Client: The target is a cytosine deaminase from Bacilli: MDQFMKRAVELAADTVREGGQPFGAVLVKDGEVITEGANEVHKVYDVSAHAELVAIRKAQEKLQTHDLSGYVMYASGEPCPMCLTAMFYAGLQKAIIVLLWKKRLMLVLGLL

The starting minibinder is: QPDYRELTEEEFEREALRNPRRMAELALQDGKEILAILKEVAASYPDEAPAFAEHVARLEREWGPDFARAEEVLRRQ

A model of the two together, with the target as the first chain:
Amino acid sequence: MDQFMKRAVELAADTVREGGQPFGAVLVKDGEVITEGANEVHKVYDVSAHAELVAIRKAQEKLQTHDLSGYVMYASGEPCPMCLTAMFYAGLQKAIIVLLWKKRLMLVLGLL
Amino acid sequence: QPDYRELTEEEFEREALRNPRRMAELALQDGKEILAILKEVAASYPDEAPAFAEHVARLEREWGPDFARAEEVLRRQ
């Protein structure tokens, strides 16, 4: 579990070293990393080259399928609306993001 | 022990209604573990990634009040 979030964060750090934004993502199934993505907007003329979308594209090409249900996305940042939509169309039902703890904490503190 | 991170949002909301104190404790622990991961990675790039270390320091400052509020609520009941 923590290894996958750590890997997403390492990809974000690598991207910052290259002059990019601190965004990394890994796509996981059955305890194995299937693909990795990092923000590539600083390296290519593609405004959609966000970490999550890069990982999704790689997975769909590698697996020759549109359907990524049963996969888990680990992301170092909050997915933008574009990436959320791509995740929805790919059938991703689980995403573990750096800010998930905060969203959940704020909800439950309101119940106490 | 439940797998807190594997819960869907619907499952989390249901568990939060049943045991909000436990879910708050798990969410707080998760935030601290994630911050520890961020700091560990930042420490791995001391010479070449001052921008990443600054990013992590900003997150720590932003998250500090949330940690403190949660700790206070959980302490007092």

Where do they meet?

Consultant: Along the target's Met1–Pro22 and Lys94–Leu112 stretches, which mix hydrophobic and charged side chains. All structures and binding effects here are computed, not measured. Mutations are always in the binder, the residues they touch are the target's, and each design builds on the incumbent, the best so far.

Client: What does p.Ala16Arg/p.Leu17Arg/p.Glu33Asn do? Ala16 grazes Leu107, Val108 and Leu111, Leu17 rests on Leu111, and Glu33 sits near like-charged Asp2.

Consultant: Predicted affinity is about unchanged, so the start stays. Arg16 packs against that patch and hydrogen-bonds to Leu107's backbone, perhaps offsetting Arg17's looser contact with Leu111.

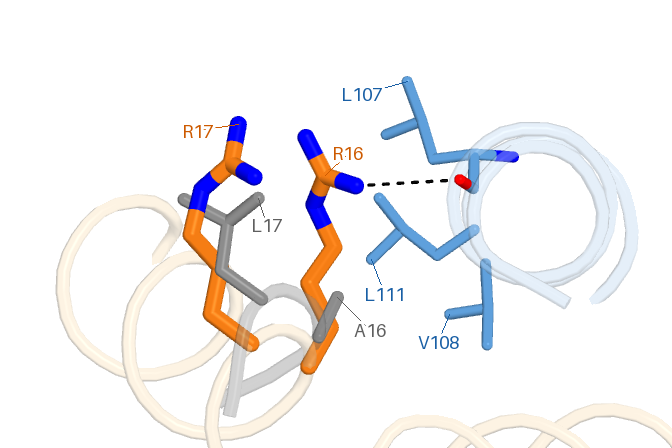
Binder p.Ala16Arg/p.Leu17Arg beside target Leu107, Val108 and Leu111, with old side chains gray, new ones orange and target residues blue. Only one of the repeated predictions is pictured each time, with dashes for its possible hydrogen bonds; a bond that most other predictions lack is treated as absent in the text.

Client: And p.Asp30Glu/p.His55Gln/p.Trp63Phe? Asp30 touches Trp101, His55 touches Pro22, and Trp63 spans Val98, Leu99 and Trp101.

Consultant: It comes out behind in the prediction. Glu30 keeps Trp101, but Gln55 only brushes Pro22 and the smaller Phe63 loses Val98, suggesting poorer hydrophobic coverage.

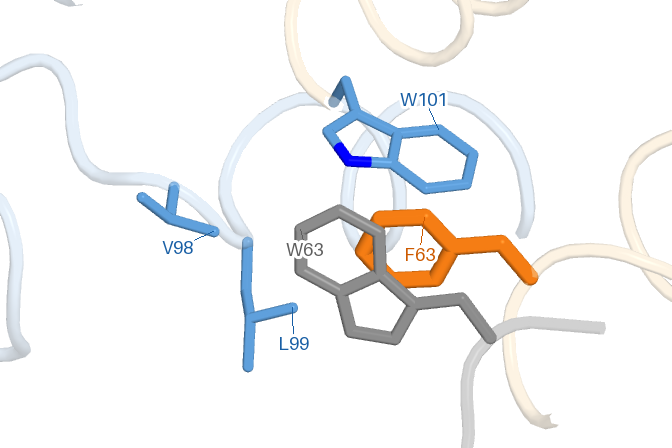
Binder p.Trp63Phe with target Val98, Leu99 and Trp101.

Client: What about p.Ala16Val/p.Leu17Val/p.Ala49Val? The first two face Leu111, and Ala49 grazes Arg17.

Consultant: Computed binding goes down sharply. No reliable complex emerges, so contacts cannot explain it. Valine suits helices poorly, which might matter at 16 and 17.

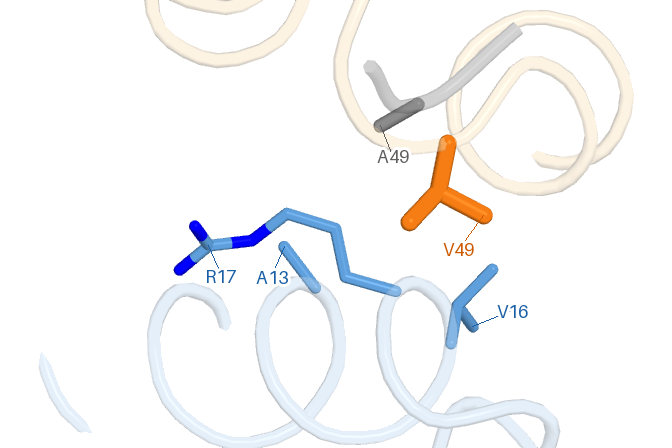
Binder p.Ala49Val, overlaid on the earlier pose, with target Ala13, Val16 and Arg17.

Client: Next is p.Tyr45Arg/p.Ala49Asn/p.His55Met. Tyr45 lies on Ala13 and Arg17 and hydrogen-bonds to Asp14; Ala49 skims Arg17, and His55 meets Pro22.

Consultant: This is predicted to bind better and becomes the incumbent. Asn49 hydrogen-bonds to Ala13's backbone and packs against Arg17, while Met55 keeps Pro22. These may outweigh Arg45 sitting near like-charged Arg17.

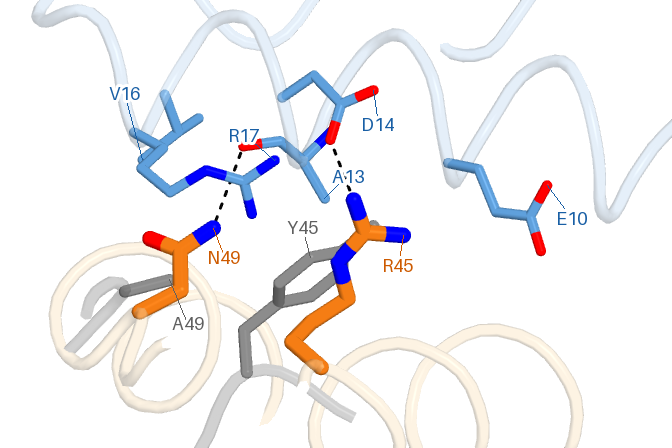
Binder p.Tyr45Arg/p.Ala49Asn with target Ala13, Asp14 and Arg17.

Client: How does p.Gly31Phe/p.Ile34Tyr/p.Asn49Tyr fare? Gly31 barely reaches Trp101, Ile34 contacts Met5, Val98 and Trp101, and Asn49 bonds to Ala13.

Consultant: Predicted affinity is lower. Phe31 reaches Lys102 and Leu105, Tyr34 bonds to Ser76's backbone, and Tyr49 bonds to Asp14 instead of Ala13. But binder positions 34, 63 and 67 lose Trp101, possibly through crowding.

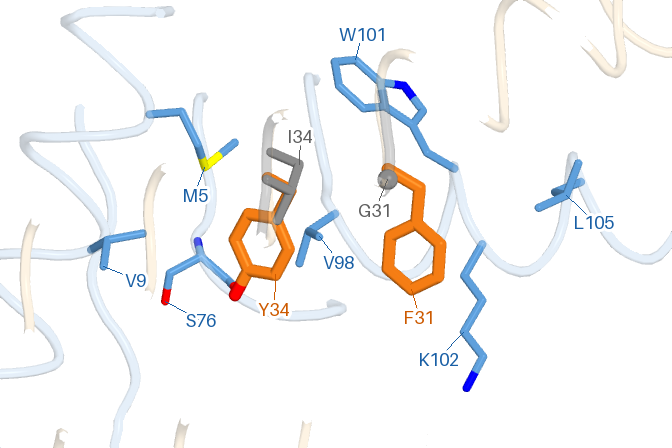
Binder p.Gly31Phe/p.Ile34Tyr with target Ser76, Val98, Trp101 and Leu105.

Client: Take p.Tyr4Trp/p.Pro20Asn/p.Arg69Phe. Tyr4 packs and backbone-bonds with Arg104, Pro20 sits against Leu111 and Leu112, and Arg69 grazes Met106 and Leu109.

Consultant: It falls far behind in the prediction, with no dependable placement. Putting polar asparagine against the leucines is one possible cause.

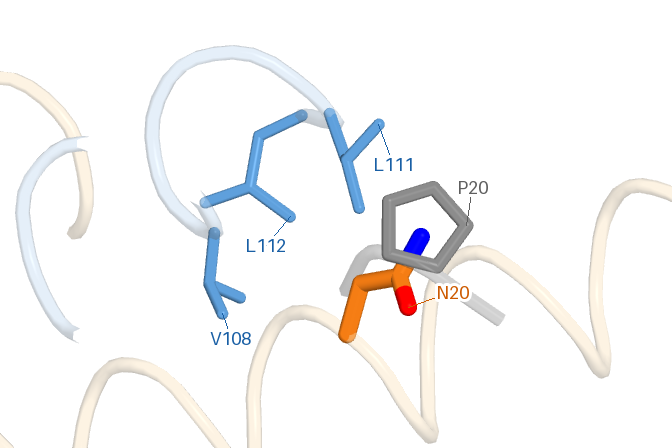
Binder p.Pro20Asn with target Val108, Leu111 and Leu112.

Client: And p.Leu7Ser/p.Phe12Val/p.Arg69Lys? Leu7 makes a backbone hydrogen bond with Arg104, Phe12 leans on Arg104, and Arg69 skims Met106 and Leu109.

Consultant: This is predicted to weaken binding greatly, and the arrangement is again uncertain. Shrinking positions 7 and 12 may remove support around Arg104, though both this design and the previous one also replace Arg69.

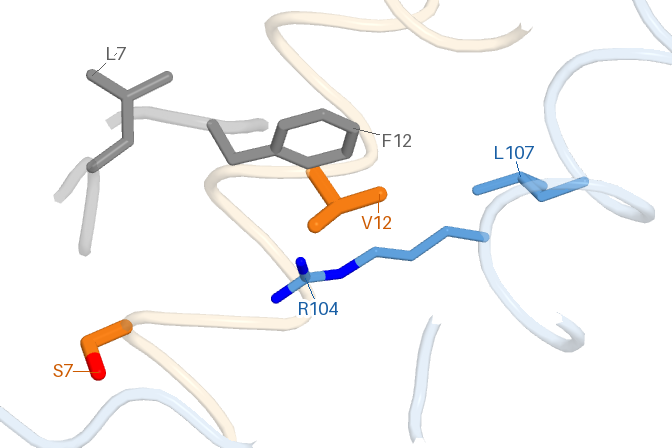
Binder p.Leu7Ser/p.Phe12Val with target Arg104 and Leu107.

Client: What of p.Leu38Trp/p.Phe52Tyr/p.Trp63Asn? Leu38 touches Val9; Phe52 covers Val9, Ala13 and Val16; Trp63 covers Val98, Leu99 and Trp101.

Consultant: It is predicted to bind much worse. Trp38 keeps Val9. Tyr52 bonds to Ala13's backbone but loses both valines, and Asn63 bonds to Lys102 but loses Val98 and Leu99. Hydrogen bonds seem a poor trade for that packing.

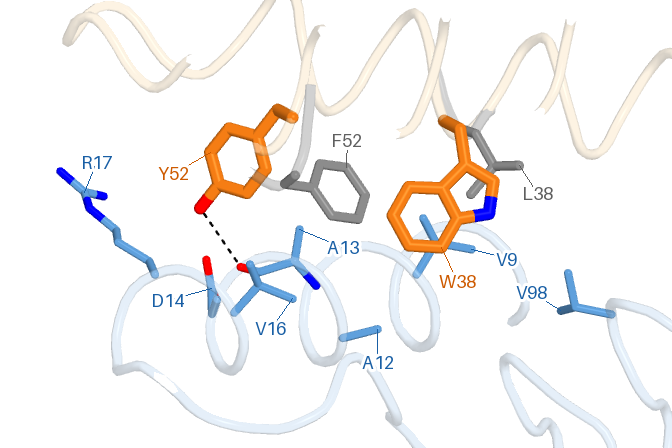
Binder p.Leu38Trp/p.Phe52Tyr with target Val9, Ala13 and Val16.

Client: Then p.Glu6Asp/p.Arg45Tyr/p.Met55Glu? Glu6 has a backbone bond with Lys94, Arg45 is near Arg17, and Met55 rests on Pro22.

Consultant: Computed binding goes down steeply. Asp6 keeps its bond and Tyr45 regains Asp14 and Arg17, but Glu55 leaves Pro22. A charge facing that nonpolar ring is a plausible cost.

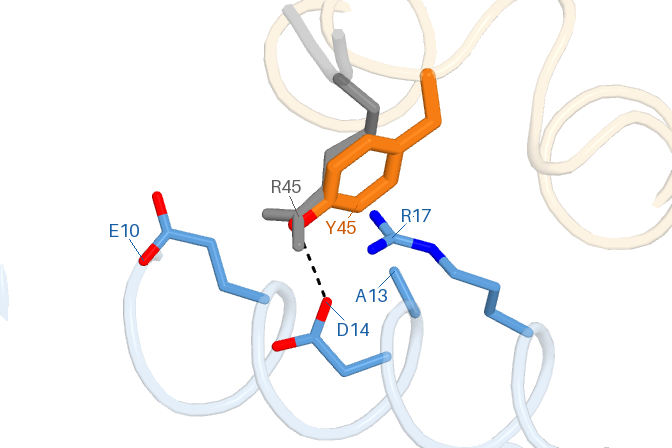
Binder p.Arg45Tyr with target Ala13, Asp14 and Arg17.

Client: Consider p.Tyr4Asp/p.Ala16Phe/p.Phe52Trp. Tyr4 holds Arg104, Ala16 skims the Leu107 patch, and Phe52 covers Val9, Ala13 and Val16.

Consultant: Predicted affinity is far lower. Without a trustworthy complex, I cannot separate losing the ring at 4 from adding bulk at 16 and 52.

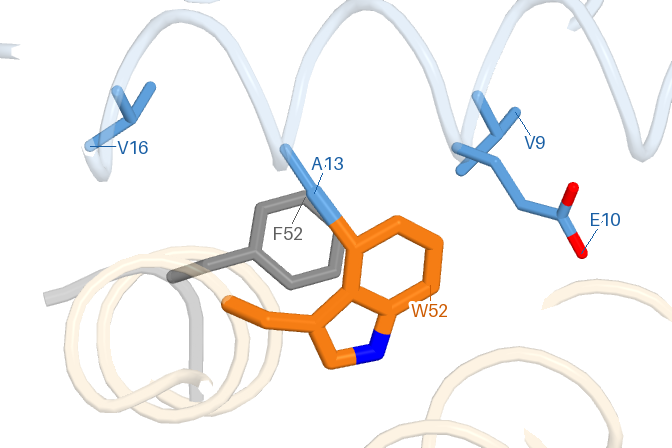
Binder p.Phe52Trp with target Val9, Ala13 and Val16.

Client: How about p.Glu6Ala/p.Ala16Lys/p.Ala51Lys? Glu6 backbone-bonds with Lys94, while the alanines lightly touch the Leu107 patch and Val16, respectively.

Consultant: It comes out behind in the prediction. Ala6 keeps the bond, Lys16 packs against Leu111, and Lys51 adds little. Binder Leu17, Ala27 and Ile34 lose Leu111, Arg104 and Trp101, respectively, suggesting a shifted fit.

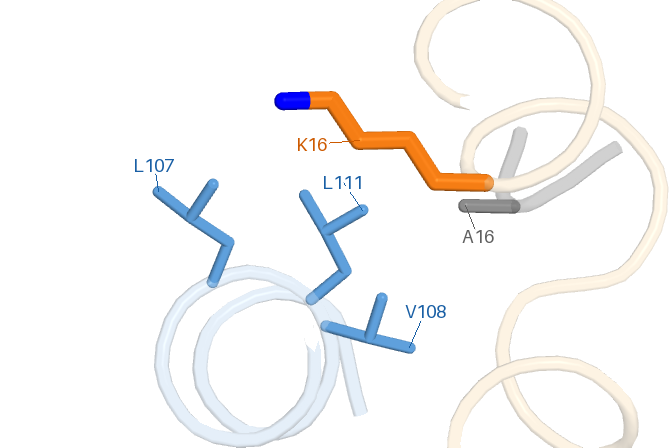
Binder p.Ala16Lys with target Leu107, Val108 and Leu111.

Client: And p.Ala16Phe/p.Leu38Met/p.Leu74Ile? Ala16 grazes the same patch, Leu38 meets Val9, and Leu74 has no stable partner.

Consultant: This is predicted to bind far worse. Phe16 reaches Val108 and Leu111, Met38 keeps Val9, and Ile74 stays free. The same contacts vanish as in the previous design. Position 16 may disturb its neighbours, though arginine's tolerance there argues against size alone.

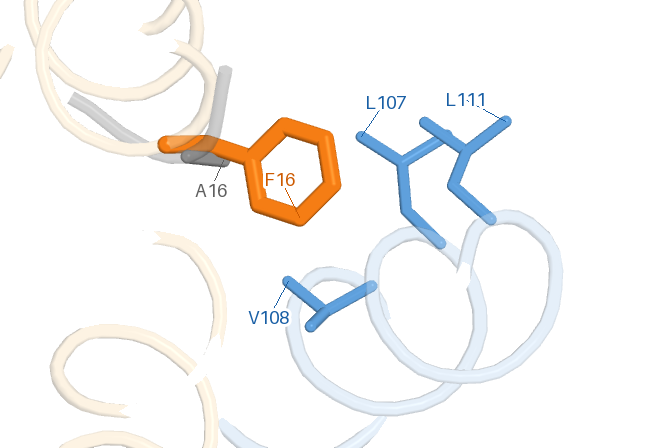
Binder p.Ala16Phe with target Leu107, Val108 and Leu111.

Client: What happens with p.Ile34Ser/p.Ile37Leu/p.Leu38Tyr? Ile34 contacts Met5, Val98 and Trp101; Ile37 contacts Met1, Met5, Lys6 and Val9; Leu38 contacts Val9.

Consultant: Computed binding goes up, making this the incumbent. Ser34 hydrogen-bonds to Val98's backbone, Leu37 keeps the same partners, and Tyr38 bridges Val9 and Leu99. The small serine may make room for the tyrosine, but neither change appears alone.

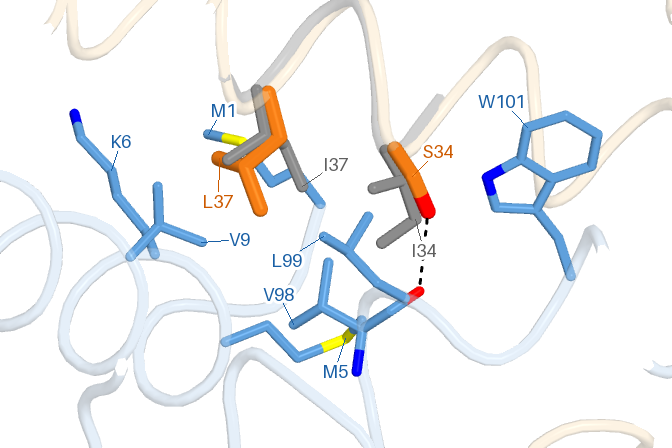
Binder p.Ile34Ser/p.Ile37Leu with target Met5, Val9, Val98 and Trp101.

Client: Now p.Leu7Met/p.Glu33Asp/p.Ser44Glu. Leu7 backbone-bonds with Arg104; the other two have no lasting contacts.

Consultant: It comes out ahead in the prediction and takes over as incumbent. Met7 keeps the bond, Asp33 touches Met1, and Glu44 forms a salt bridge with Lys6. That pairing may help despite the target's nearby Glu10.

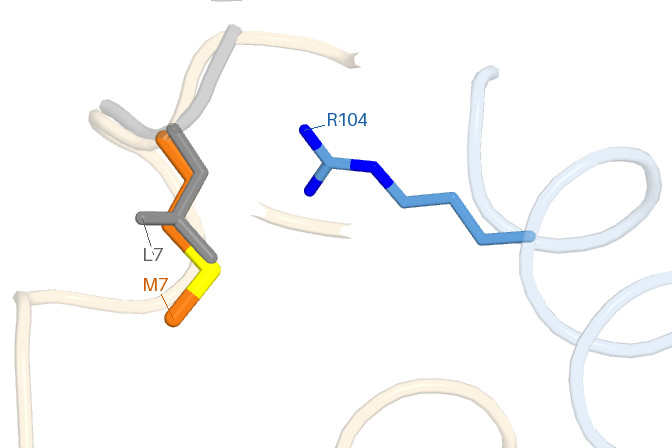
Binder p.Leu7Met with target Arg104.

Client: What about p.Asp47Glu/p.Glu48Asp/p.Leu59Met? Only Glu48 touches the target, faintly, at Arg17.

Consultant: Predicted affinity holds level, and the incumbent stays. Asp48 gains a backbone hydrogen bond with Arg17, perhaps too exposed to matter; the others remain without partners.

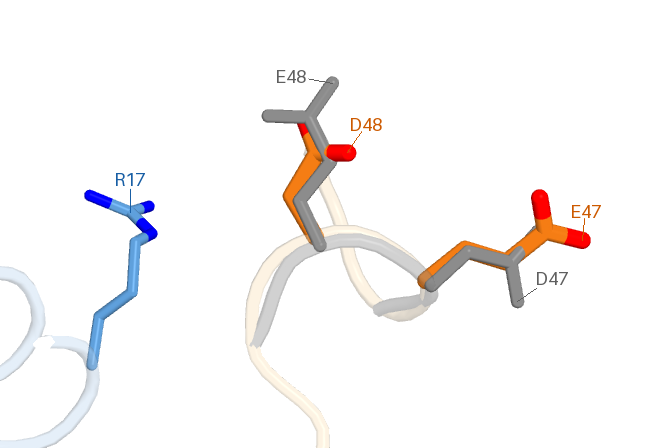
Binder p.Asp47Glu/p.Glu48Asp with target Arg17.

Client: And p.Arg5Phe/p.Glu13Arg/p.Leu37Met? Arg5 lies on Met1 and Met5, Glu13 on Leu107, and Leu37 on Met1, Met5, Lys6 and Val9.

Consultant: This is predicted to weaken binding. Phe5 trades Met1 for Ile96, the others keep their partners, and binder Pro20 loses Leu111. These modest shifts offer no clear explanation.

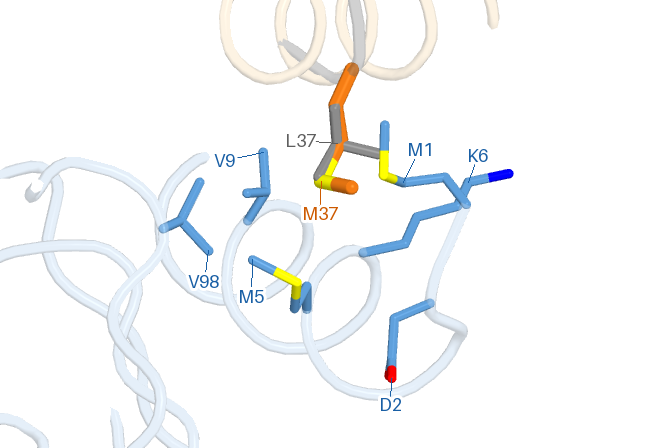
Binder p.Leu37Met with target Met1, Met5, Lys6 and Val9.

Client: How does p.Leu17Arg/p.Pro46Ala/p.Leu59Met do? Leu17 rests on Leu111; the others lack steady contacts.

Consultant: Computed binding hardly moves, so the incumbent remains. Arg17 only brushes Leu111, Met59 grazes Leu99, and Ala46 stays free, suggesting these positions are peripheral.

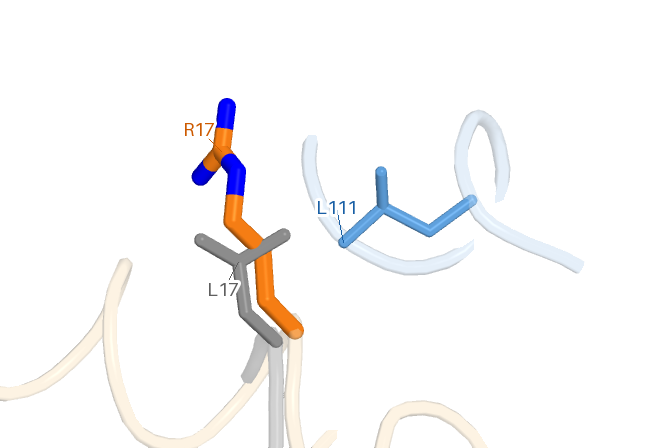
Binder p.Leu17Arg with target Leu111.

Client: Which design is best overall?

Consultant: The one combining p.Tyr45Arg/p.Ala49Asn/p.His55Met, p.Ile34Ser/p.Ile37Leu/p.Leu38Tyr and p.Leu7Met/p.Glu33Asp/p.Ser44Glu. It is predicted to bind far better than the start, with a confidently modelled interface: QPDYREMTEEEFEREALRNPRRMAELALQDGKDSLALYKEVAAERPDENPAFAEMVARLEREWGPDFARAEEVLRRQ

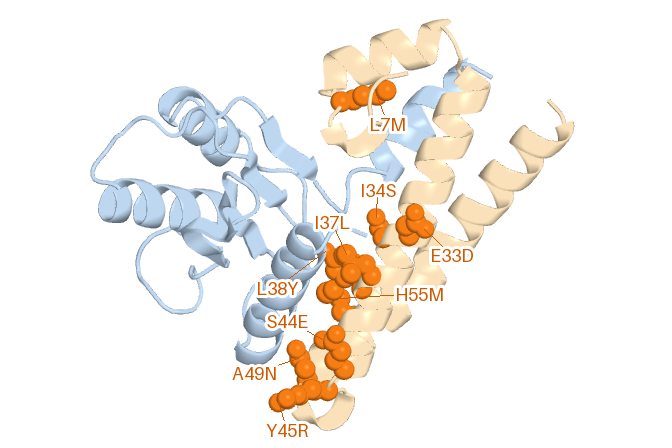
The final complex, with target pale blue, binder pale orange and side chains differing from the start as orange spheres.

Client: So what does this target want?

Consultant: The predictions favor broad hydrophobic coverage: binder Leu37 and Tyr38 over target Val9, Phe52 on Ala13 and Val16, Met55 on Pro22, Trp63 on Leu99 and Trp101, and Pro20 on Leu111 and Leu112. They also favor keeping the binder's aromatic Tyr4 and Phe12 against target Arg104.

Among polar contacts, they favor binder Ser34 and Asn49 bonding to the backbones of Val98 and Ala13, and acidic residues at 6, 9, 40, 44 and 66 pairing with target lysines and Arg104.

Since mutations come in groups, individual effects remain inferences. Still, the predictions favor leaving binder Ala16 alone, and avoiding bulky rings at 31 and 34 together, glutamine or glutamate at 55, smaller residues at 63, and hydrogen bonds that cost hydrophobic packing.